Our target is a mycobacterial protein with a YceI-like domain, a family annotated as binding lipids and polyisoprenoids. The site we are looking at combines a short helix, the loop leading into it, and a neighbouring stretch of strand and loop.

Here is the target's sequence: MVLVSTELSSGEWTLDTAASSIGFQAKAAFGMKVNGRFDRYESVITVGRSVAESAISAIVWTDSVDTGIKLRDEHLGADTVFATARFPTLEFRSTALVETPTGLNVSGTLRVRDISQSVTFHATRATTLGRPRYHATVVVSPKEYGISRRGTTKPVKVILDATLKRV

And here is the starting design, a helical minibinder of 80 residues: MTRRELLRALRRWERGDRRAFRAVRRQYRRSPGAEAELLRAISRRTGIPVRDLADPDLPLTPRQRRARRAVARELRAEFA

This is the structural model for those sequences.
């Protein structure tokens, strides 16, 4: 069946950080668009006999945030935002994975600071040959994680470009 | 540049020192496109052409001066 020929054999996989990215787009003062990324993260992708028996987890270090403006990066680590000294990581754990013709519907919990929220997104399978690749966008609301600092409460578009490699 | 230095430059810009904005712009040059985005956003808010924000030789209207002061306050609040 063509839909199950996506090249993910059973076993453990991870993100190839050299060929992947975790980025985001946010709004700052006067509606100005801000692009950022996290440069340090780890993932575990356990592929079972089926998609339903598979799991995804990821850890992202908040002190790896880079928006191109050092002072903004420092503010993002403050207690009113990520509180990096107390909560150095963002953490995602999947709760459900559902295969679709175009890729994968992923549900799970995202923890920011000490608050976990459910998130659901679609990861679109890349059409290029070679290592397995997925693209996803996820809208995250900082307010749902107790982040009320001015300029950081508007929704954030997270942009995931994932290239997987076998562990 | 430190946060204190950035806030001082923004206060000077608010008070009418148009060249103080160059120090502010330098903070946005580390990231591709960030300075251009800043200039476009300020231009939309103030009616000051991007060219005049980048190289401020022309006088501003009273309305443009008031809008610039408001923008300077908003930027200071972001980094305060």
């Amino acid at each position: 069946m063509v839909l199950v020929s996506t090249e993910l054999s059973s076993g453990e996989w991870t993100l190839d950080t050299a060929a992947s990215s975790i980025g985001f787009q946010a709004k700052a003062a006067f509606g100005m668009k801000v692009n950022g990324r996290f440069d340090r993260y780890e993932s575990v992708i356990t592929v079972g006999r089926s998609v339903a028996e598979s799991a995804i987890s990821a850890i992202v270090w908040t002190d790896s945030v880079d928006t191109g403006i050092k002072l903004r990066d420092e503010h993002l680590g403050a207690d009113t935002v990520f509180a990096t000294a107390r909560f150095p990581t963002l953490e995602f754990r999947s709760t459900a994975l559902v295969e679709t013709p175009t890729g994968l519907n992923v549900s799970g919990t995202l923890r920011v600071r000490d608050i976990s929220q459910s998130v659901t997104f679609h990861a679109t399978r890349a059409t290029t040959l070679g290592r397995p690749r997925y693209h996803a966008t996820v809208v995250v609301s900082p307010k749902e994680y107790g982040i009320s600092r001015r300029g950081t409460t508007k929704p954030v578009k997270v942009i995931l470009d994932a290239t997987l490699k076998r562990v | 540049m430190t946060r204190r230095e950035l806030l001082r430059a923004l206060r000077r810009w608010e008070r009418g020192d148009r060249r103080a904005f160059r120090a502010v712009r330098r903070q946005y040059r580390r990231s591709p496109g960030a300075e251009a985005e800043l200039l476009r956003a300020i231009s939309r808010r103030t009616g000051i052409p991007v060219r005049d924000l980048a190289d401020p030789d022309l006088p501003l209207t009273p309305r443009q001066r008031r809008a610039r002061r408001a923008v300077a306050r908003e930027l200071r609040a972001e980094f305060a």

Every structure and every shift in binding you will hear about is computed, and none has been measured at the bench.

On the target, the helix contributes Lys70, Leu71, Arg72 and His75, the loop before it supplies Gly68 and Ile69, and the neighbouring stretch presents Phe30, Met32 and Lys33. The binder faces them with its first, second, third and fifth helices. Each round alters the current lead, our best design so far, and all changes are to the binder.

Round one is R30Q, and predicted affinity stands above that of the starting design. The binder's Arg30, on helix two, only grazes the target's Gly68 and Lys70, whereas glutamine hydrogen-bonds to the Lys70 backbone. A shorter, neutral amide plausibly suits a spot beside a lysine, and the gain comes even though the binder's Glu37 loses its hydrogen bond to the target's Lys33 backbone. This becomes the current lead.

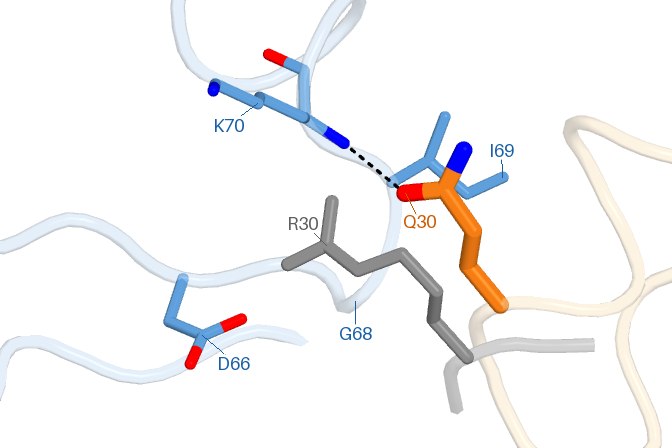
R30Q beside target Gly68, Ile69 and Lys70, with the old side chain gray, the new one orange and the target's residues blue. These views use one predicted model apiece and draw its polar contacts as dashes; the description keeps to bonds found in a majority of the models.

Round two pairs Q27L with Q30R, which presumably makes the binder far inferior to the current lead. In the lead, Gln27 on helix two rests against the target's Leu71 and Gln30 holds the Lys70 backbone; the variant cannot be placed reliably at all. The starting design managed with Arg30, so I suspect that leucine at 27 adds to the damage. We keep neither change.

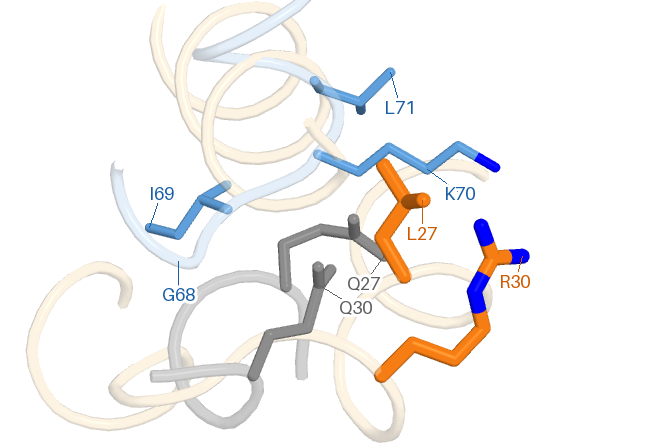
Q30R and Q27L, laid onto the earlier design's pose, near target Ile69, Lys70 and Leu71.

In round three, the binder with F79L is predicted to be a much weaker hit than the current lead. Phe79, at the end of helix five, lies against the target's Leu71 and Arg72, and with leucine there the docking becomes uncertain. An aromatic ring offers a broad face to both a leucine and an arginine, which a smaller, branched side chain probably cannot match. Phe79 stays.

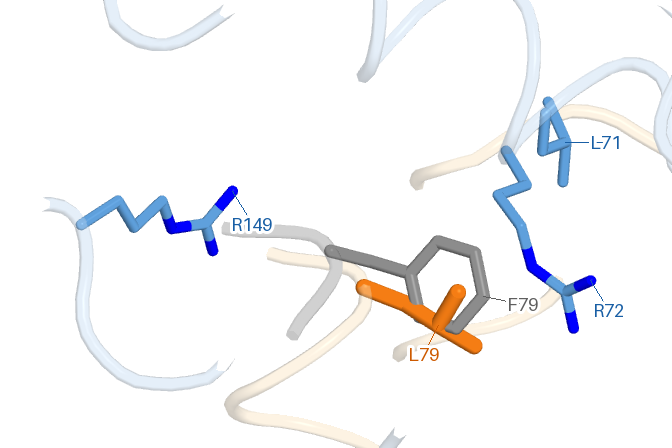
F79L with target Leu71, Arg72 and Arg149.

Round four brings E37M, after which the binder is expected to bind far more loosely. Glu37, on helix three, leans on the target's Met32, and methionine leaves us without a trustworthy complex. Methionine against methionine sounds attractive, but I infer that this position needs a polar tip. We keep the lead.

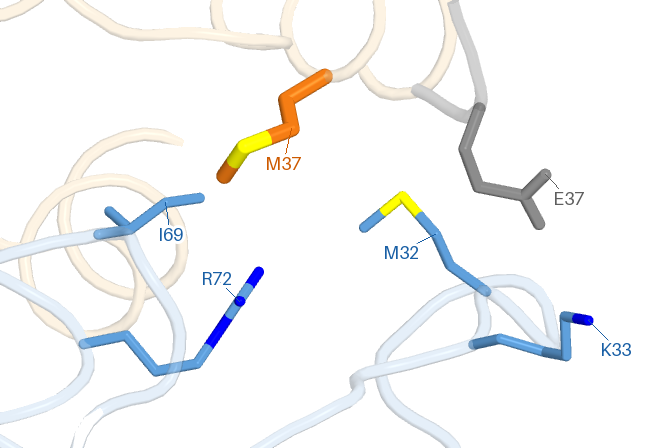
E37M, laid onto the earlier design's pose, near target Met32 and Lys33.

Round five assesses the variant with E37L, E74A, E78G and F79L, and its computed binding is much weaker than the current lead's. The original side chains touch the target's Met32, Phe30, Leu71 and Arg72, and the Glu78 backbone bonds to the target's His75. No dependable arrangement replaces these contacts. Since F79L is so costly alone, we learn little about the other three, and all four are dropped.

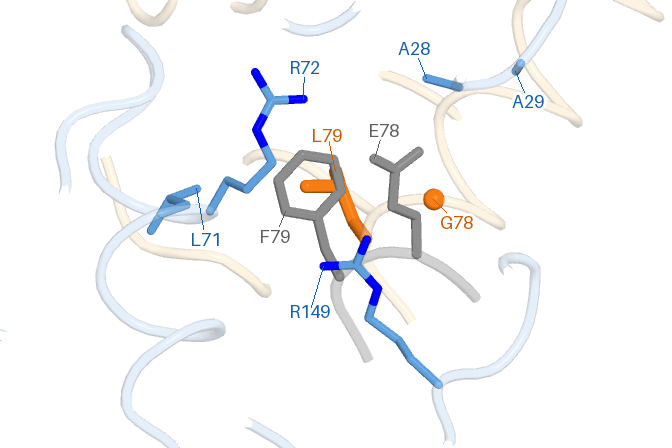
E78G and F79L with target Ala29, Leu71, Arg72 and Arg149.

Round six, E37Q, is likely an improvement. Glutamine keeps glutamate's contact with the target's Met32 and restores the hydrogen bond to the Lys33 backbone. Its amide can donate as well as accept a hydrogen bond, which may make it the more adaptable partner, while methionine has no comparable group. We carry Gln37 forward.

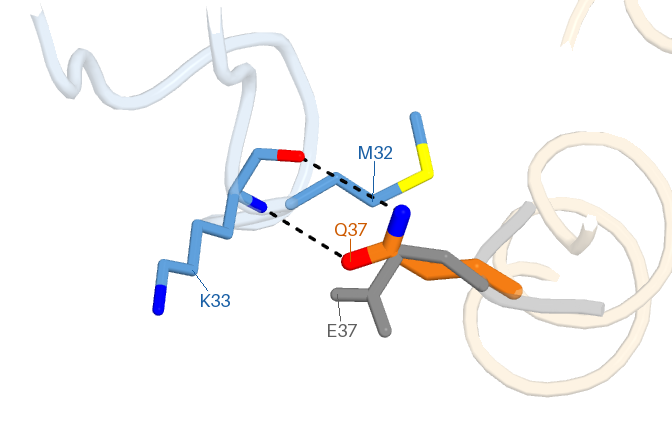
E37Q beside target Met32 and Lys33.

Round seven combines R3F, L6F, R45Y and A77L, and expected affinity stands below that of the current lead. On helix one, Phe3 settles against the target's Leu71 and His75, where arginine hardly reached Leu71. Positions 6, 45 and 77 keep their target partners, Leu71, Phe30 and Arg150 respectively. But the binder's Phe79 loses Leu71, and its Ala80 trades a backbone bond to the target's His75 for one to Arg149. Perhaps the new rings crowd Phe79 aside, though no single change is isolated. The lead stands.

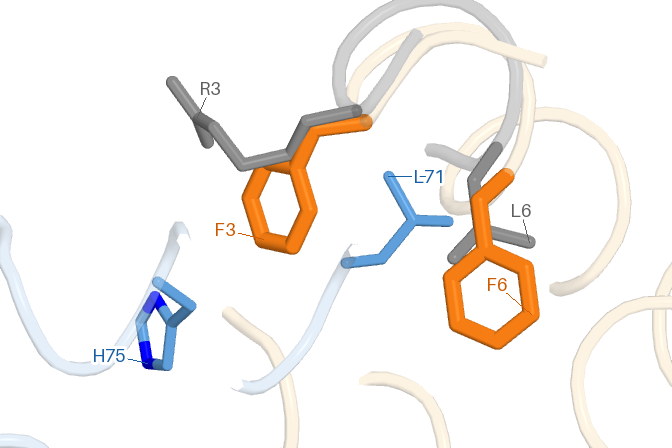
R3F and L6F with target Leu71 and His75.

Round eight makes Y28L, Q30R, S31E and I42A, presumably leaving the binder far inferior to the current lead. Before, Tyr28 covers the target's Ile69, Gln30 bonds to Lys70, Ser31 sits on Gly68, and Ile42 just brushes Phe30. Afterwards, no convincing complex forms in the prediction. Three of these changes disturb the grip on one short stretch of target, a plausible cause, but we cannot divide the blame. None is kept.

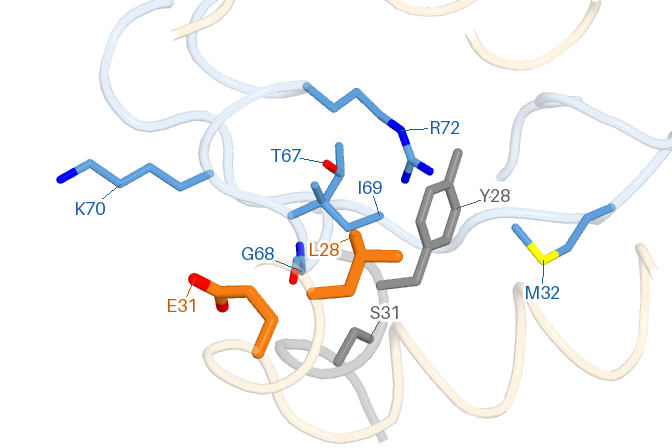
S31E and Y28L around target Gly68, Ile69 and Lys70.

In round nine, the binder with L75F is a weaker predicted hit than the current lead. Either side chain, on helix five, touches the target's Phe30. With phenylalanine, the binder's Glu74 gains contact with the target's Ala29 and a hydrogen bond to the Phe30 backbone, and Phe79 reaches the target's His75, while Ala80 loses its backbone bond there. The contacts do not really explain the decline, though the larger ring may shift the helix. Leu75 stays.

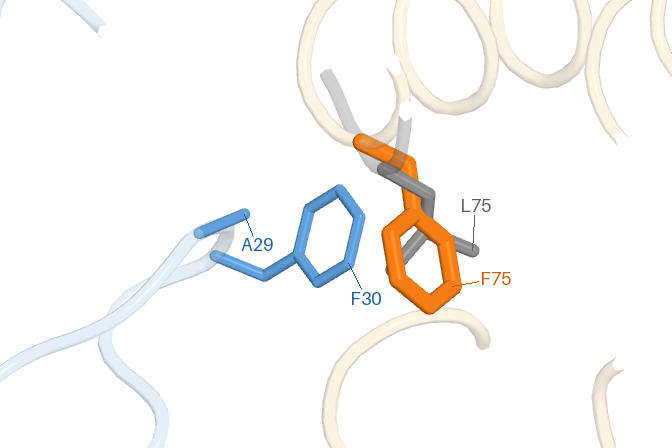
L75F beside target Ala29 and Phe30.

Round ten introduces R45K and E74F, and the binder is predicted to bind more loosely. Lysine at 45, on helix three, touches the target's Phe30 as arginine did, and Phe74 adds the target's Ala29 to glutamate's contact with Phe30. However, the binder's Ala41 and Leu75 both lose Phe30. My guess is that the new ring displaces existing packing, although the lysine may contribute. Both changes are discarded.

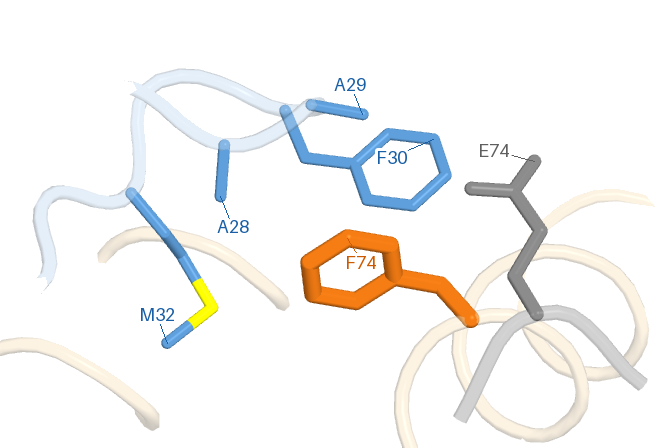
E74F with target Ala29, Phe30 and Met32.

Round eleven examines the variant with M1W and A41I, whose modelled binding is far weaker than the current lead's. Tryptophan at the amino terminus merely skims the target's Leu71, as methionine did. Ile41, on helix three, touches the target's Phe30 and Met32 just as alanine did, but the binder's Leu38 loses Met32 while Tyr28 picks it up, and Ala80 again switches to the target's Arg149. That suggests too much bulk at 41, without ruling out the tryptophan. We stay with the lead.

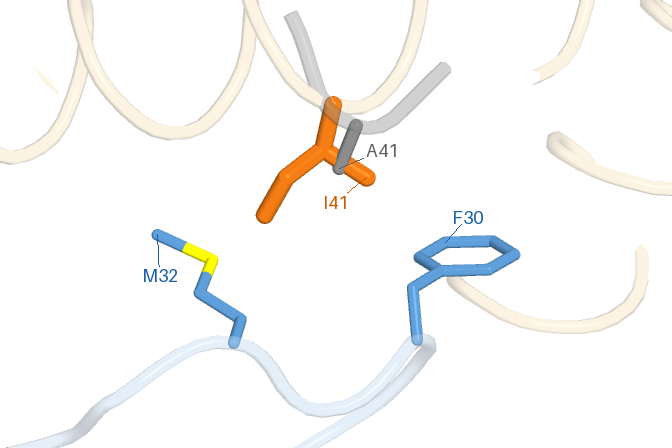
A41I next to target Phe30 and Met32.

Round twelve, L6F with S31A, is likely a step forward. Phe6 takes over leucine's contact with the target's Leu71. In the loop after helix two, Ala31 keeps serine's contact with the target's Gly68 and also reaches Ile69. Both changes plausibly improve nonpolar packing, and we cannot credit either alone. The binder's Ala77 loses the target's Arg150, and Ala80 its bond to His75, so those contacts seem dispensable. This is our new lead, with a Phe6 that round seven would have tempted us to dismiss.

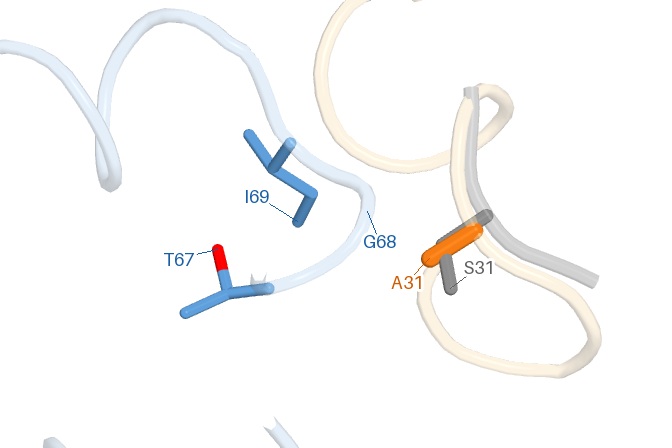
S31A beside target Thr67, Gly68 and Ile69.

Round thirteen takes Q27E and F79L, and predicted affinity stands far below that of the current lead. Glu27 touches the target's Leu71 as glutamine did. Leu79, though, gives up the target's Leu71 and Arg72 for a glancing contact with His75, and the binder's Glu78 loses its salt bridge to Arg72. Given round three, the leucine is the likelier cause. The pair is set aside.

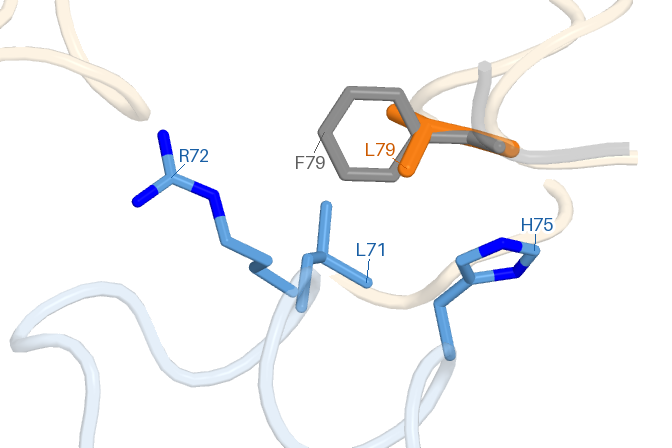
F79L with target Leu71, Arg72 and His75.

Round fourteen joins L60Y to F79L, presumably making the binder far inferior to the current lead. Position 60 lies in a loop and has no consistent target contact with either side chain. Leu79 rests on the target's His75 instead of Leu71 and Arg72, the Glu78 salt bridge breaks again, and Ala41 loses the target's Phe30. The ring at 79 seems to help hold its neighbour's charge pair in place. The lead is unchanged.

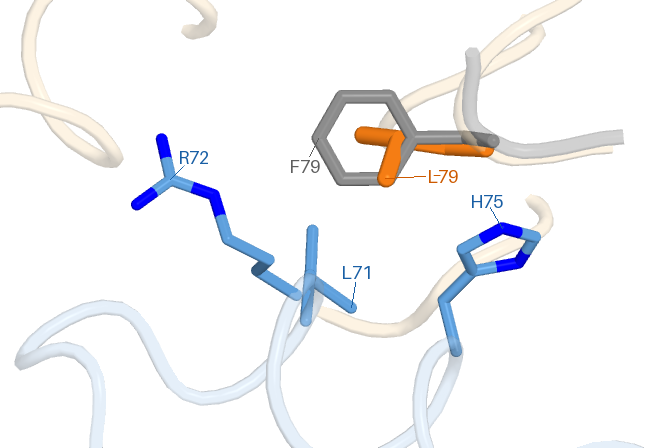
F79L shown against target Leu71, Arg72 and His75.

In round fifteen, the binder with R45E and F79L is expected to be a weaker hit than the current lead. Glu45 keeps arginine's contact with the target's Phe30, and the binder's Arg44 gains a hydrogen bond to that residue's backbone, though Ala41 loses touch with it. Leu79 lies on the target's His75 and bonds to it through the backbone, but again the contacts with Leu71 and Arg72 and the Glu78 salt bridge are gone. The drop is milder than with other Leu79 variants, so Glu45 may partly compensate. We do not adopt the pair.

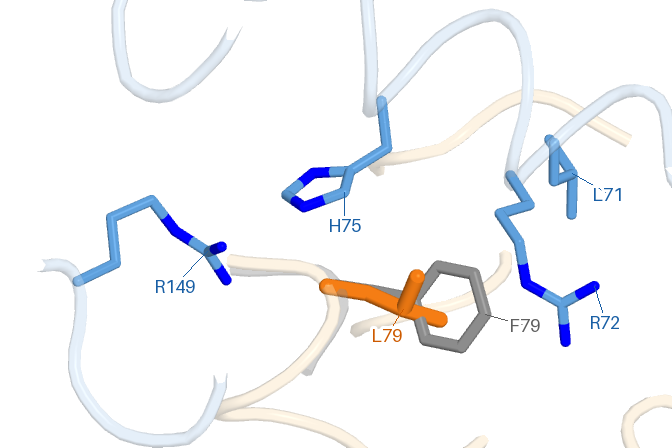
F79L among target Leu71, Arg72, His75 and Arg149.

Round sixteen applies M1Q, Q27E, R45E and A54R, and the binder is predicted to bind tighter. Glu27 keeps glutamine's contact with the target's Leu71, adds Ile69, and hydrogen-bonds to the Leu71 backbone. A carboxylate suits the exposed backbone NH groups at the start of a helix, and leucine could offer nothing similar. Gln1 still only skims Leu71, Glu45 stays on the target's Phe30, and position 54, on helix four, remains without a lasting contact. Ala41 loses Phe30, and Glu78 a hydrogen bond to the target's Ala29 backbone. Glu27 is the most visible gain, but it is not isolated, and we keep all four.

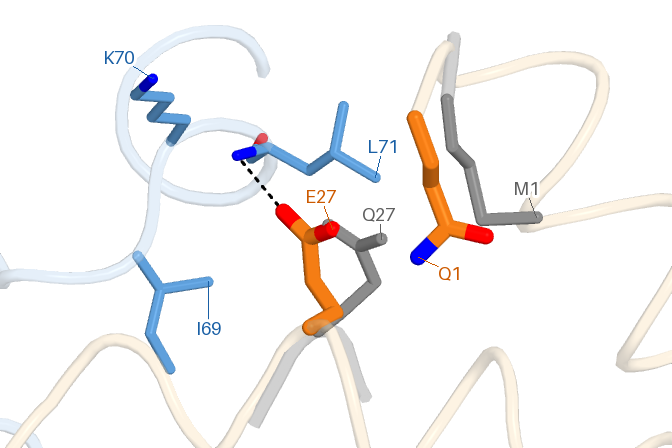
Q27E and M1Q with target Ile69, Lys70 and Leu71.

That design is the best overall, with a confidently modelled interface and predicted binding far stronger than at the start. It carries M1Q, L6F, Q27E, R30Q, S31A, E37Q, R45E and A54R.

Here is its sequence: QTRREFLRALRRWERGDRRAFRAVRREYRQAPGAEAQLLRAISRETGIPVRDLRDPDLPLTPRQRRARRAVARELRAEFA

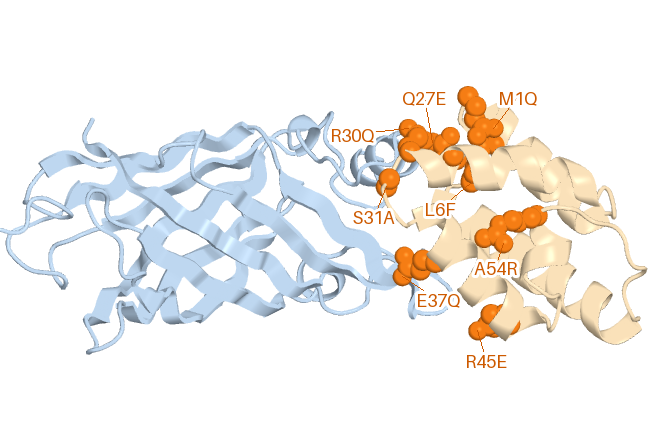
The whole final complex, with the target pale blue, the binder pale orange and the side chains that differ from the start as orange spheres.

So what does this target want? The predictions favor an aromatic ring at binder position 79, lying across the target's Leu71 and Arg72, with Glu78 alongside for the salt bridge. They favor polar side chains that reach the target's backbone: Gln30 to Lys70, Gln37 to Lys33 and, less certainly, Glu27 to Leu71. Around those sits close packing, with the binder's Phe6 on Leu71, Tyr28 on Ile69 and a small Ala31 on Gly68. The target's Met32 meets the binder's Leu38 and Ala41, and its Phe30 is surrounded by the binder's Glu45, Val71, Glu74 and Leu75.

The predictions argue against leucine at 79, against swapping the polar side chains at 37 and probably 27 for greasy ones, and against added bulk near the target's Phe30, clearly at 75 and possibly at 41 and 74. At this site, they favor a well-placed hydrogen bond over simply adding hydrophobic surface.